Editing a nanobody against an XdhC/CoxF maturation factor

The target is a xanthine and CO dehydrogenases maturation factor of the XdhC/CoxF family, from Paracoccaceae, possibly a single domain of it.

Target sequence: MVVFGEGPEADGFAMLAAAAGYPVARPDRARPEEIDPRSAVVLFFHDHERELDILTAALDSDAFWIGAQGSRTAHARRCEGLQDRGVAKPAIDRVRGPIGLIPGTRDPRVLSISVLAEIIEAAR

Starting nanobody (both chains are numbered sequentially): QVQLQESGGGLVQPGGSLRLSCAASGSIRIILRMGWYRQTPGNQRELVATIFITGRTDYADSLKGRFTISRENAENTVYLQMNSLKPEDTAIYYCKYRVHIGRIDVEDYWGQGTQVTVSS

Predicted starting complex, target first:
């Protein structure tokens, strides 16, 4: 797992994934050459500009799953922001959002389980 | 499963132009990147250009400015526009696709190669 972001959602997800036995990295930036096909990239950001920088780089990686936390409205704005930066539509379409199998949760613990389950399902 | 069809090679005079194309068909989940390589007899295959799913491009330094890689999203096709051709550009040109086929499986596929000959 490659986890970006700060705060309880990012921390909780990283702790849960590690406890389940997954390798977890929390780099300061996305380095696409260091992200392999067996990696999932997960963003838990509240800063729109920082999020788009990381997504743009991660979308050049071989990761099997790339997702970012947010509502449907936040996801639509994210996709528009990527388009405004000149990111091609096939790359934008790689971004999963809203993330997690359990819709509408505000509880970080439920979110962490829901997102981990989605990633595991995508890898099977 | 994935099949690549190259076209556009041939014989051209120095200073001329050619446009190579490579179309992919078959079961592809995601095209991560596409590229062109070339090979002369007795040498290793060398990178010419790469285009990423985001649209970002990388070129071999010696070829920048003369060659342009581009893609057609609707047709899963990559192009190489070769301008100001020189005899030293004579080679077999190969397209390469890097794709997700299954959920986590990444595979590289190569075209059969197309001959480009630059001579007076």
């Amino acid at each position: 797992m490659v986890v970006f972001g700060e705060g309880p959602e990012a921390d909780g997800f990283a702790m849960l994934a590690a406890a389940a036995g997954y390798p977890v990295a929390r780099p300061d930036r996305a380095r696409p050459e260091e992200i392999d096909p067996r990696s999932a990239v997960v963003l838990f950001f509240h800063d729109h500009e920082r999020e788009l920088d990381i997504l743009t780089a991660a979308l050049d990686s071989d990761a099997f799953w790339i997702g970012a936390q947010g509502s449907r409205t936040a996801h639509a704005r994210r996709c528009e922001g990527l388009q405004d930066r000149g990111v091609a539509k096939p790359a934008i379409d790689r971004v999963r959002g809203p993330i997690g199998l359990i819709p509408g949760t505000r509880d970080p613990r439920v979110l962490s389980i829901s997102v981990l389950a989605e990633i595991i399902e995508a890898a099977r | 499963q994935v099949q690549l069809q190259e076209s556009g090679g041939g014989l051209v005079q120095p200073g001329g132009s050619l446009r190579l194309s490579c179309a992919a068909s078959g079961s592809i989940r995601i095209i991560l990147r596409m590229g062109w390589y070339r090979q002369t007899p007795g040498n290793q295959r060398e990178l010419v250009a790469t285009i990423f799913i985001t649209g970002r491009t990388d070129y071999a330094d010696s070829l920048k400015g003369r060659f342009t890689i581009s893609r057609e999203n609707a047709e899963n096709t990559v192009y190489l526009q070769m301008n100001s051709l020189k005899p030293e550009d004579t080679a077999i040109y190969y397209c390469k696709y890097r794709v997700h086929i299954g959920r986590i499986d990444v595979e590289d596929y190569w075209g059969q190669g197309t001959q480009v000959t630059v001579s007076s």

All structures and binding outcomes here come from computation, not measurement.

1. Problem: The starting nanobody is the working design. What does Arg29Val do in its CDR1? Solution: Predicted binding is about the same, so the edit is dropped. Arg29 only grazes the target's Phe64, and valine makes no lasting contact, which suggests this position contributes little.

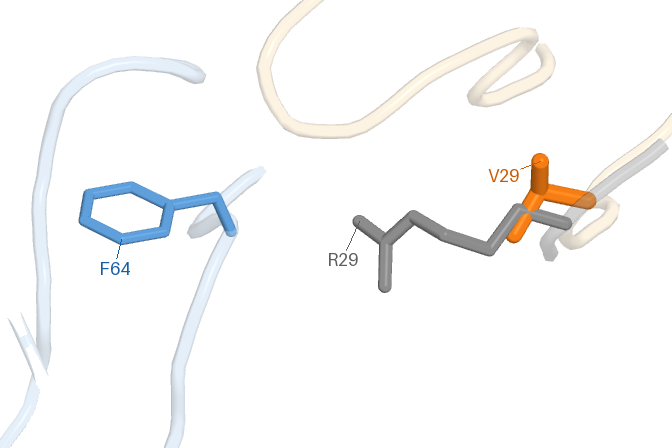
Arg29Val near Phe64, with the old side chain gray, the new one orange and target residues blue. Dashes in these pictures mark polar contacts in a single prediction; the text follows the consensus of the predictions, so the two can differ.

2. Problem: How do Ile30Leu in CDR1 and Ile104Leu in CDR3 fare together? Solution: The pair is predicted to bind more tightly and becomes the working design. Leu30 lies against the target's Arg94, as isoleucine did. Leu104 keeps the target's Phe64 and Ala123 and also reaches Arg38, while the backbone of binder Thr54 gains a hydrogen bond to target Asp60. Leucine's later branching may fit better, though neither edit can be credited alone.

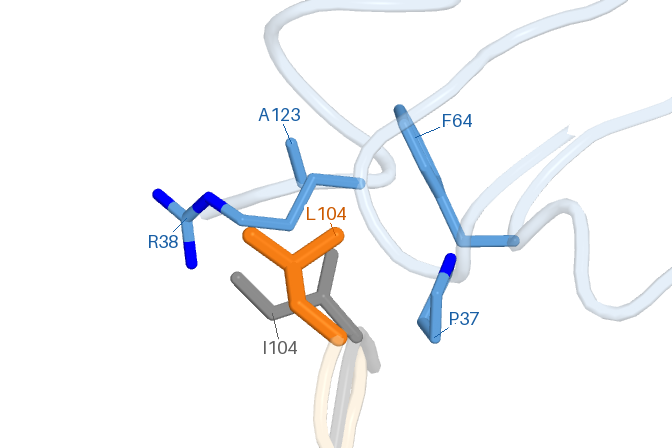
Ile104Leu with target Pro37, Arg38, Phe64 and Ala123.

3. Problem: What follows from Phe52Trp in CDR2 with Leu104Ala? Solution: This variant is predicted to bind more weakly and is set aside. Trp52 still rests on the target's Asp60, but Ala104 retains only Phe64, giving up Arg38 and Ala123. Binder Arg33 and the Thr54 backbone also lose hydrogen bonds to Asp60. Lost nonpolar packing at 104, the bulkier ring at 52, or both could be responsible.

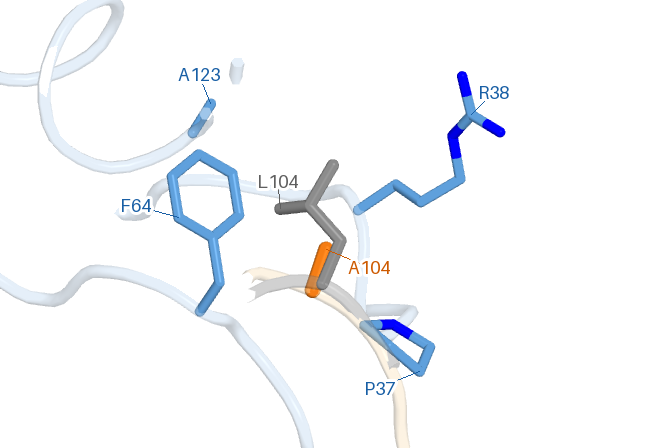
Leu104Ala with target Pro37, Arg38, Phe64 and Ala123.

4. Problem: What do Phe52Tyr and Thr57Leu, both in CDR2, bring? Solution: With both, the nanobody is predicted to bind more tightly, and they join the working design. Tyr52 sits against the target's Asp60 as phenylalanine did, and position 57 has no stable contact before or after. Binder Val106 newly touches target Asp62. A more polar ring may suit an acidic neighbour, but the contacts do not clearly explain the gain.

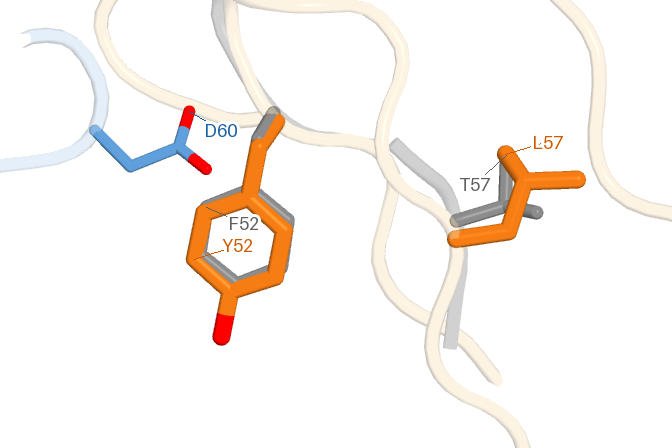
Phe52Tyr and Thr57Leu with target Asp60.

5. Problem: How does CDR3 respond to Arg103His with Val106Leu? Solution: The result is predicted to bind far more weakly, so neither edit stays. Arg103 lies along the target's Arg124 and hydrogen-bonds to its backbone, whereas the shorter histidine merely brushes Phe64, Ala122 and Arg124. Leu106 keeps valine's contacts with target Pro37 and Asp62. Elsewhere, binder His100 leaves Phe64 and the Thr54 backbone loses its bond to Asp60, hinting that the edits disturb the wider fit.

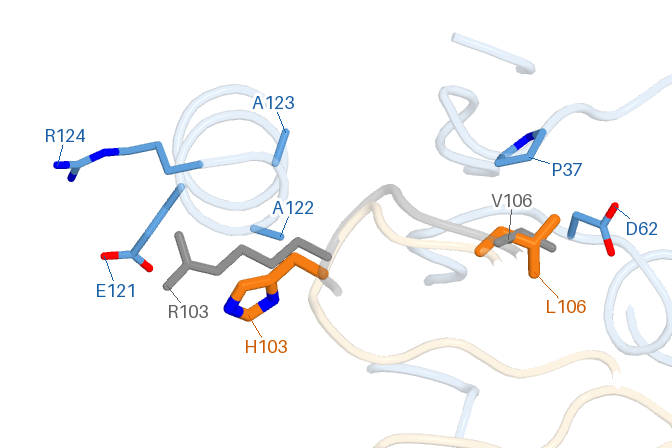
Arg103His and Val106Leu with target Pro37, Asp62 and Glu121 through Arg124.

6. Problem: What does Arg103Thr do by itself? Solution: The prediction is essentially unchanged, and the working design keeps arginine. Threonine gives up the target's Arg124 and settles against Phe64, while binder Leu104 picks up Arg38, a contact that comes and goes between models. The bond to Arg124 thus seems replaceable, and its loss alone is unlikely to explain step 5.

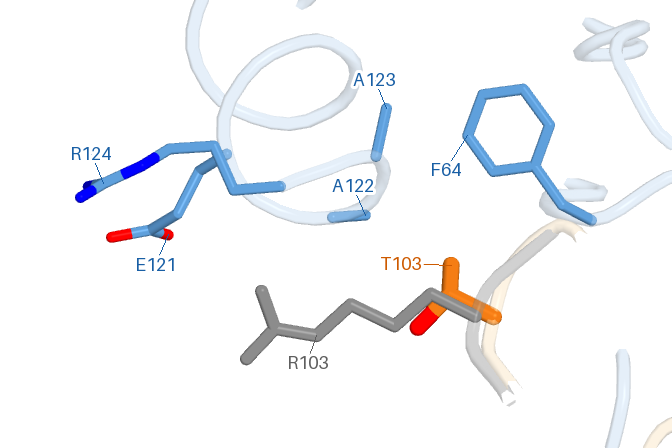
Arg103Thr with target Phe64 and Glu121 through Arg124.

7. Problem: What happens with Arg98Asn and Val106Ala in CDR3? Solution: The nanobody is predicted to bind much more weakly, and both are discarded. Neutral, shorter Asn98 cannot replace arginine's salt bridge to the target's Asp62, and Ala106 keeps Pro37 but also loses Asp62. Binder Arg33 and the Thr54 backbone lose hydrogen bonds to Asp60, though Arg103 gains one to the target's Glu121 backbone. Stripping partners from Asp62 is a plausible cause.

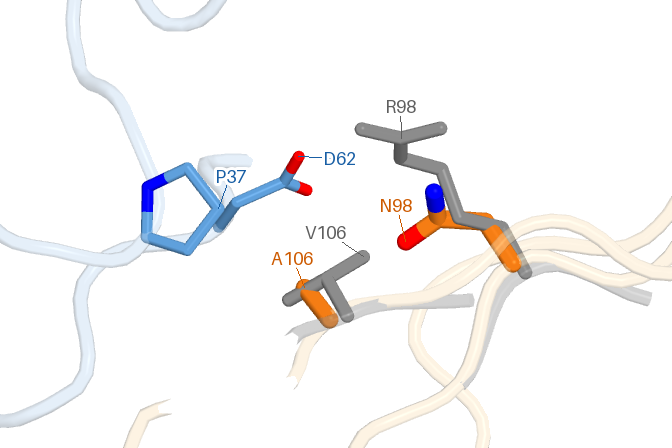
Val106Ala and Arg98Asn with target Pro37 and Asp62.

8. Problem: What comes of Thr54Ile in CDR2 with Arg98Asp? Solution: This pair is predicted to bind far more weakly and is not kept. Thr54 nestles among the target's Leu59, Asp60, Val87 and Ala91. Isoleucine preserves the backbone pairing with target Ala88 but, lacking a hydroxyl, loses the hydrogen bonding to Asp60, along with the Val87 contact. Asp98 forfeits the salt bridge and may repel target Asp62. Binder Arg33 and Tyr52 also release Asp60. Either edit could account for the drop.

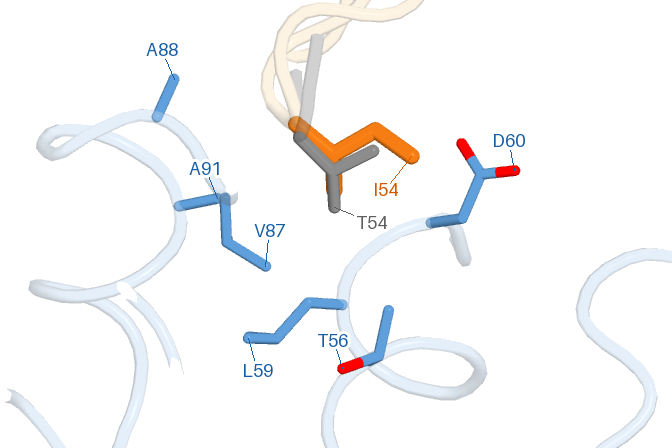
Thr54Ile with target Thr56, Leu59, Asp60, Val87, Ala88 and Ala91.

9. Problem: How do Ile53Val and Gly55Arg affect CDR2? Solution: Together they are predicted to bind much more weakly, leaving the working design as it is. Ile53 covers Pro90, Ala91 and Arg94 on a target helix, and Gly55 skims Ala88. The variant cannot be placed reliably, so its contacts are unknown. Valine may cover less of the helix, or arginine may restrict a turn that glycine allows.

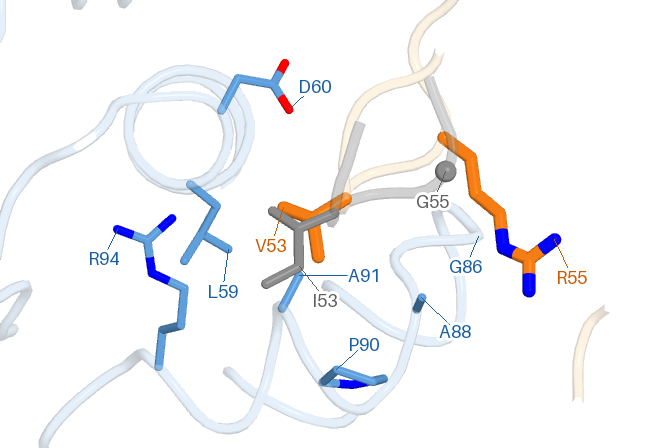
Ile53Val and Gly55Arg near target Asp60, Ala88, Pro90, Ala91 and Arg94.

10. Problem: What is the effect of Leu30Gln with Tyr52Ile? Solution: The variant is predicted to bind far more weakly and is dropped. Leu30 rests on the target's Arg94 and Tyr52 on Asp60, but after the edits no dependable binding arrangement emerges. Making position 30 polar or removing the flat ring at 52 might each spoil the packing.

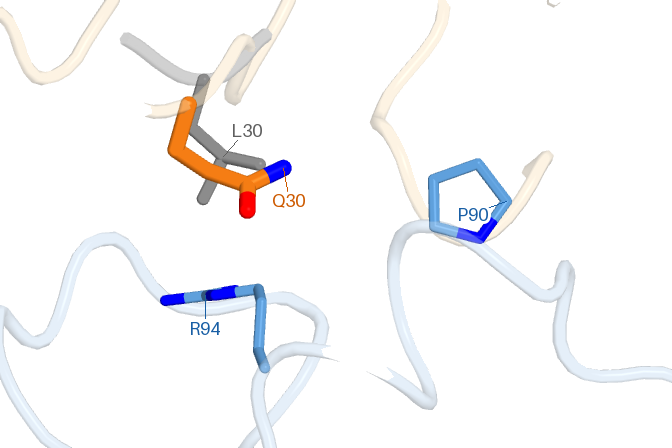
Leu30Gln with target Pro90 and Arg94.

11. Problem: What do Leu30Val and Leu32Ile do in CDR1? Solution: They are predicted to bind more weakly, so both leucines remain. Val30 scarcely reaches the target's Arg94, while Ile32 maintains leucine's contact with Asp62. Binder Arg33 loses its hydrogen bond to the Asp60 backbone, although Leu104 touches target Arg38. Valine may be too short at 30, but the edit at 32 could also contribute.

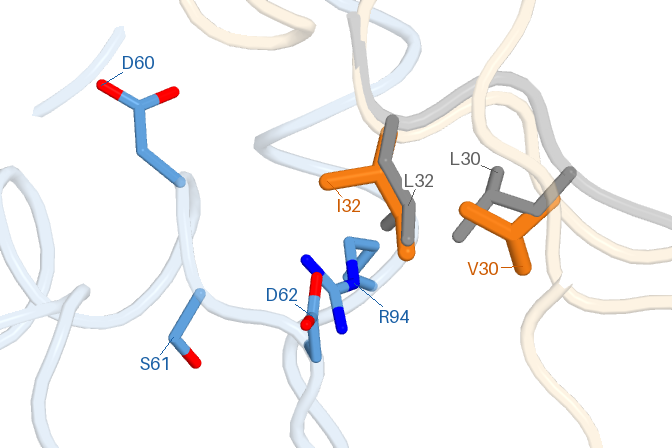
Leu32Ile and Leu30Val with target Asp60, Ser61, Asp62 and Arg94.

12. Problem: How does Thr54Asn fare alone? Solution: It is predicted to bind much more weakly, and threonine stays. The contacts of Thr54 with the target's Leu59, Asp60, Val87, Ala88 and Ala91 give way to an uncertain placement. Asparagine can hydrogen-bond too, so polarity seems insufficient. The site probably needs threonine's compact pairing of a hydroxyl for Asp60 and a methyl for its nonpolar neighbours.

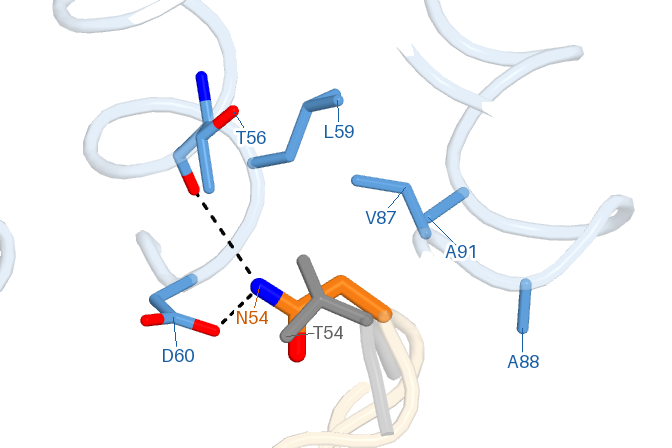
Thr54Asn with target Thr56, Leu59, Asp60, Val87, Ala88 and Ala91.

13. Problem: What does His100Arg change in CDR3? Solution: This edit is predicted to bind more tightly and enters the working design. Like histidine, arginine hydrogen-bonds to the target's Asp62 and Ala63 backbone and lies against Phe64. Binder Arg103 gains a bond to the Glu121 backbone, and Leu104 contacts target Arg38. Positive charge near Asp62 or a better-seated loop may outweigh the new proximity to the target's like-charged Arg94.

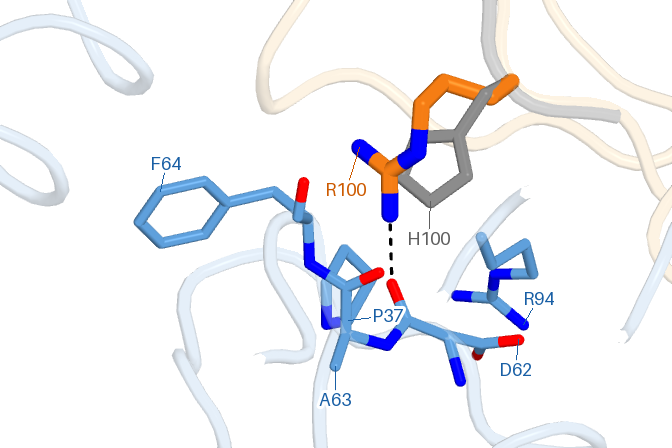
His100Arg with target Pro37, Asp62, Ala63, Phe64 and Arg94.

14. Problem: What does Thr54His do? Solution: With histidine, the nanobody is predicted to bind far more weakly, so the edit is discarded. Threonine's bonds to target Asp60 and Ala88 and its surrounding packing are replaced by a complex too uncertain to read. A ring is probably too large here, consistent with the isoleucine and asparagine variants.

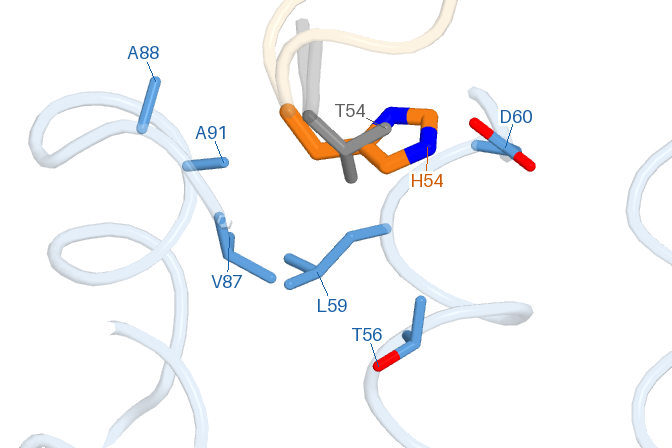
Thr54His with target Thr56, Leu59, Asp60, Val87, Ala88 and Ala91.

15. Problem: How do Arg100Phe and Arg103His combine? Solution: The combination is predicted to bind much more weakly, and both arginines stay. Phe100 touches the target's Asp62, Ala63 and Phe64, but its ring cannot supply the hydrogen bonds that histidine and arginine make. His103 still contacts target Arg124, bonding to the backbone of Ala122 instead of Glu121 and Arg124. Binder Leu104 loses Arg38, and Val106 loses Asp62. Losing the donor at 100 is a plausible cause, though His103 also appears in step 5.

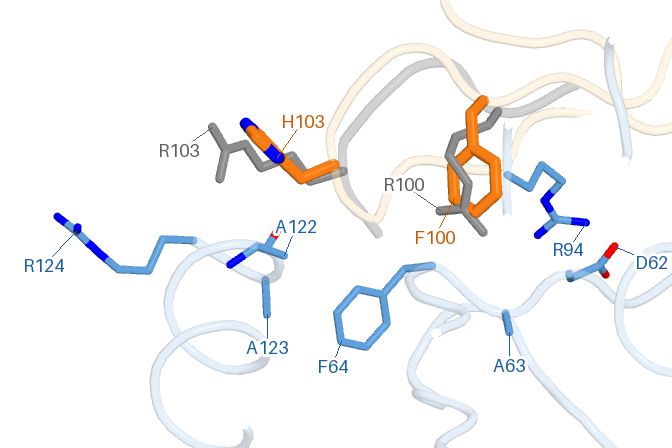
Arg100Phe and Arg103His with target Asp62 through Phe64, Arg94 and Ala122 through Arg124.

16. Problem: What results from Gly55Lys with Arg103Lys? Solution: The pair is predicted to bind more weakly and is not carried forward. Lys55 presses on the target's Ala88, which glycine only skims. Lys103 keeps arginine's packing and backbone bond at target Arg124 but loses the bond to Glu121. Since threonine is tolerated at 103, replacing the flexible glycine may be the greater cost, though this step does not separate them.

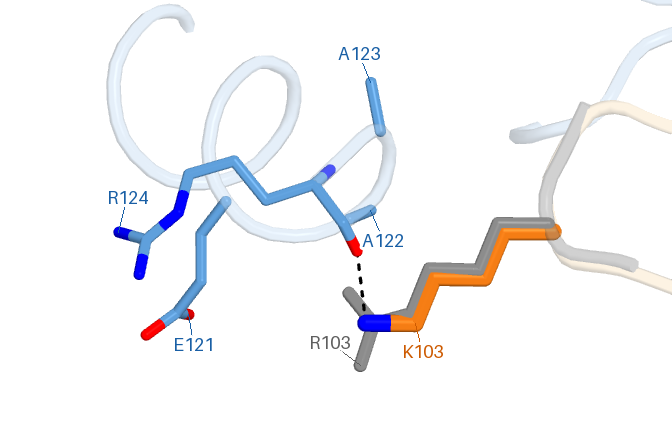
Arg103Lys with target Glu121 through Arg124.

The best design is the working design from step 13, carrying Ile30Leu, Phe52Tyr, Thr57Leu, His100Arg and Ile104Leu. It is predicted to bind far more tightly than the starting nanobody, with a confidently modelled interface.

Final sequence: QVQLQESGGGLVQPGGSLRLSCAASGSIRLILRMGWYRQTPGNQRELVATIYITGRLDYADSLKGRFTISRENAENTVYLQMNSLKPEDTAIYYCKYRVRIGRLDVEDYWGQGTQVTVSS

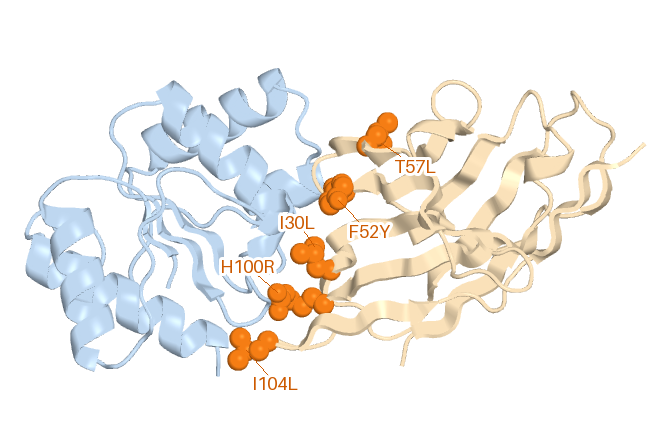
The final complex, with the target pale blue, the binder pale orange and the changed side chains as orange spheres.

The predictions favor a binder that surrounds the target's acidic Asp60 and Asp62. Binder Thr54 has the clearest requirement, a small side chain that both hydrogen-bonds and packs. Arg56 forms a salt bridge with Asp60, and Arg33 and Arg98 do so with Asp62, although of these only Arg98 is varied. Position 100 appears to want a hydrogen-bond donor for the target's backbone at Asp62 and Ala63, with arginine preferred over histidine.

Around this centre, the favored binder residues are tyrosine at 52, glycine at 55, Leu30 and Ile53 against the helix bearing target Arg94, Leu104 over Phe64 and Ala123, and Val106 beside Pro37. These preferences rest on paired edits and are less certain. Position 29 accepts valine and 103 accepts threonine with little predicted change.

The predictions argue most directly against asparagine or histidine at 54. They also caution against removing the positive charge at 98 or the donor at 100, putting histidine at 103, shrinking the nonpolar contacts, or placing a long basic side chain at 55.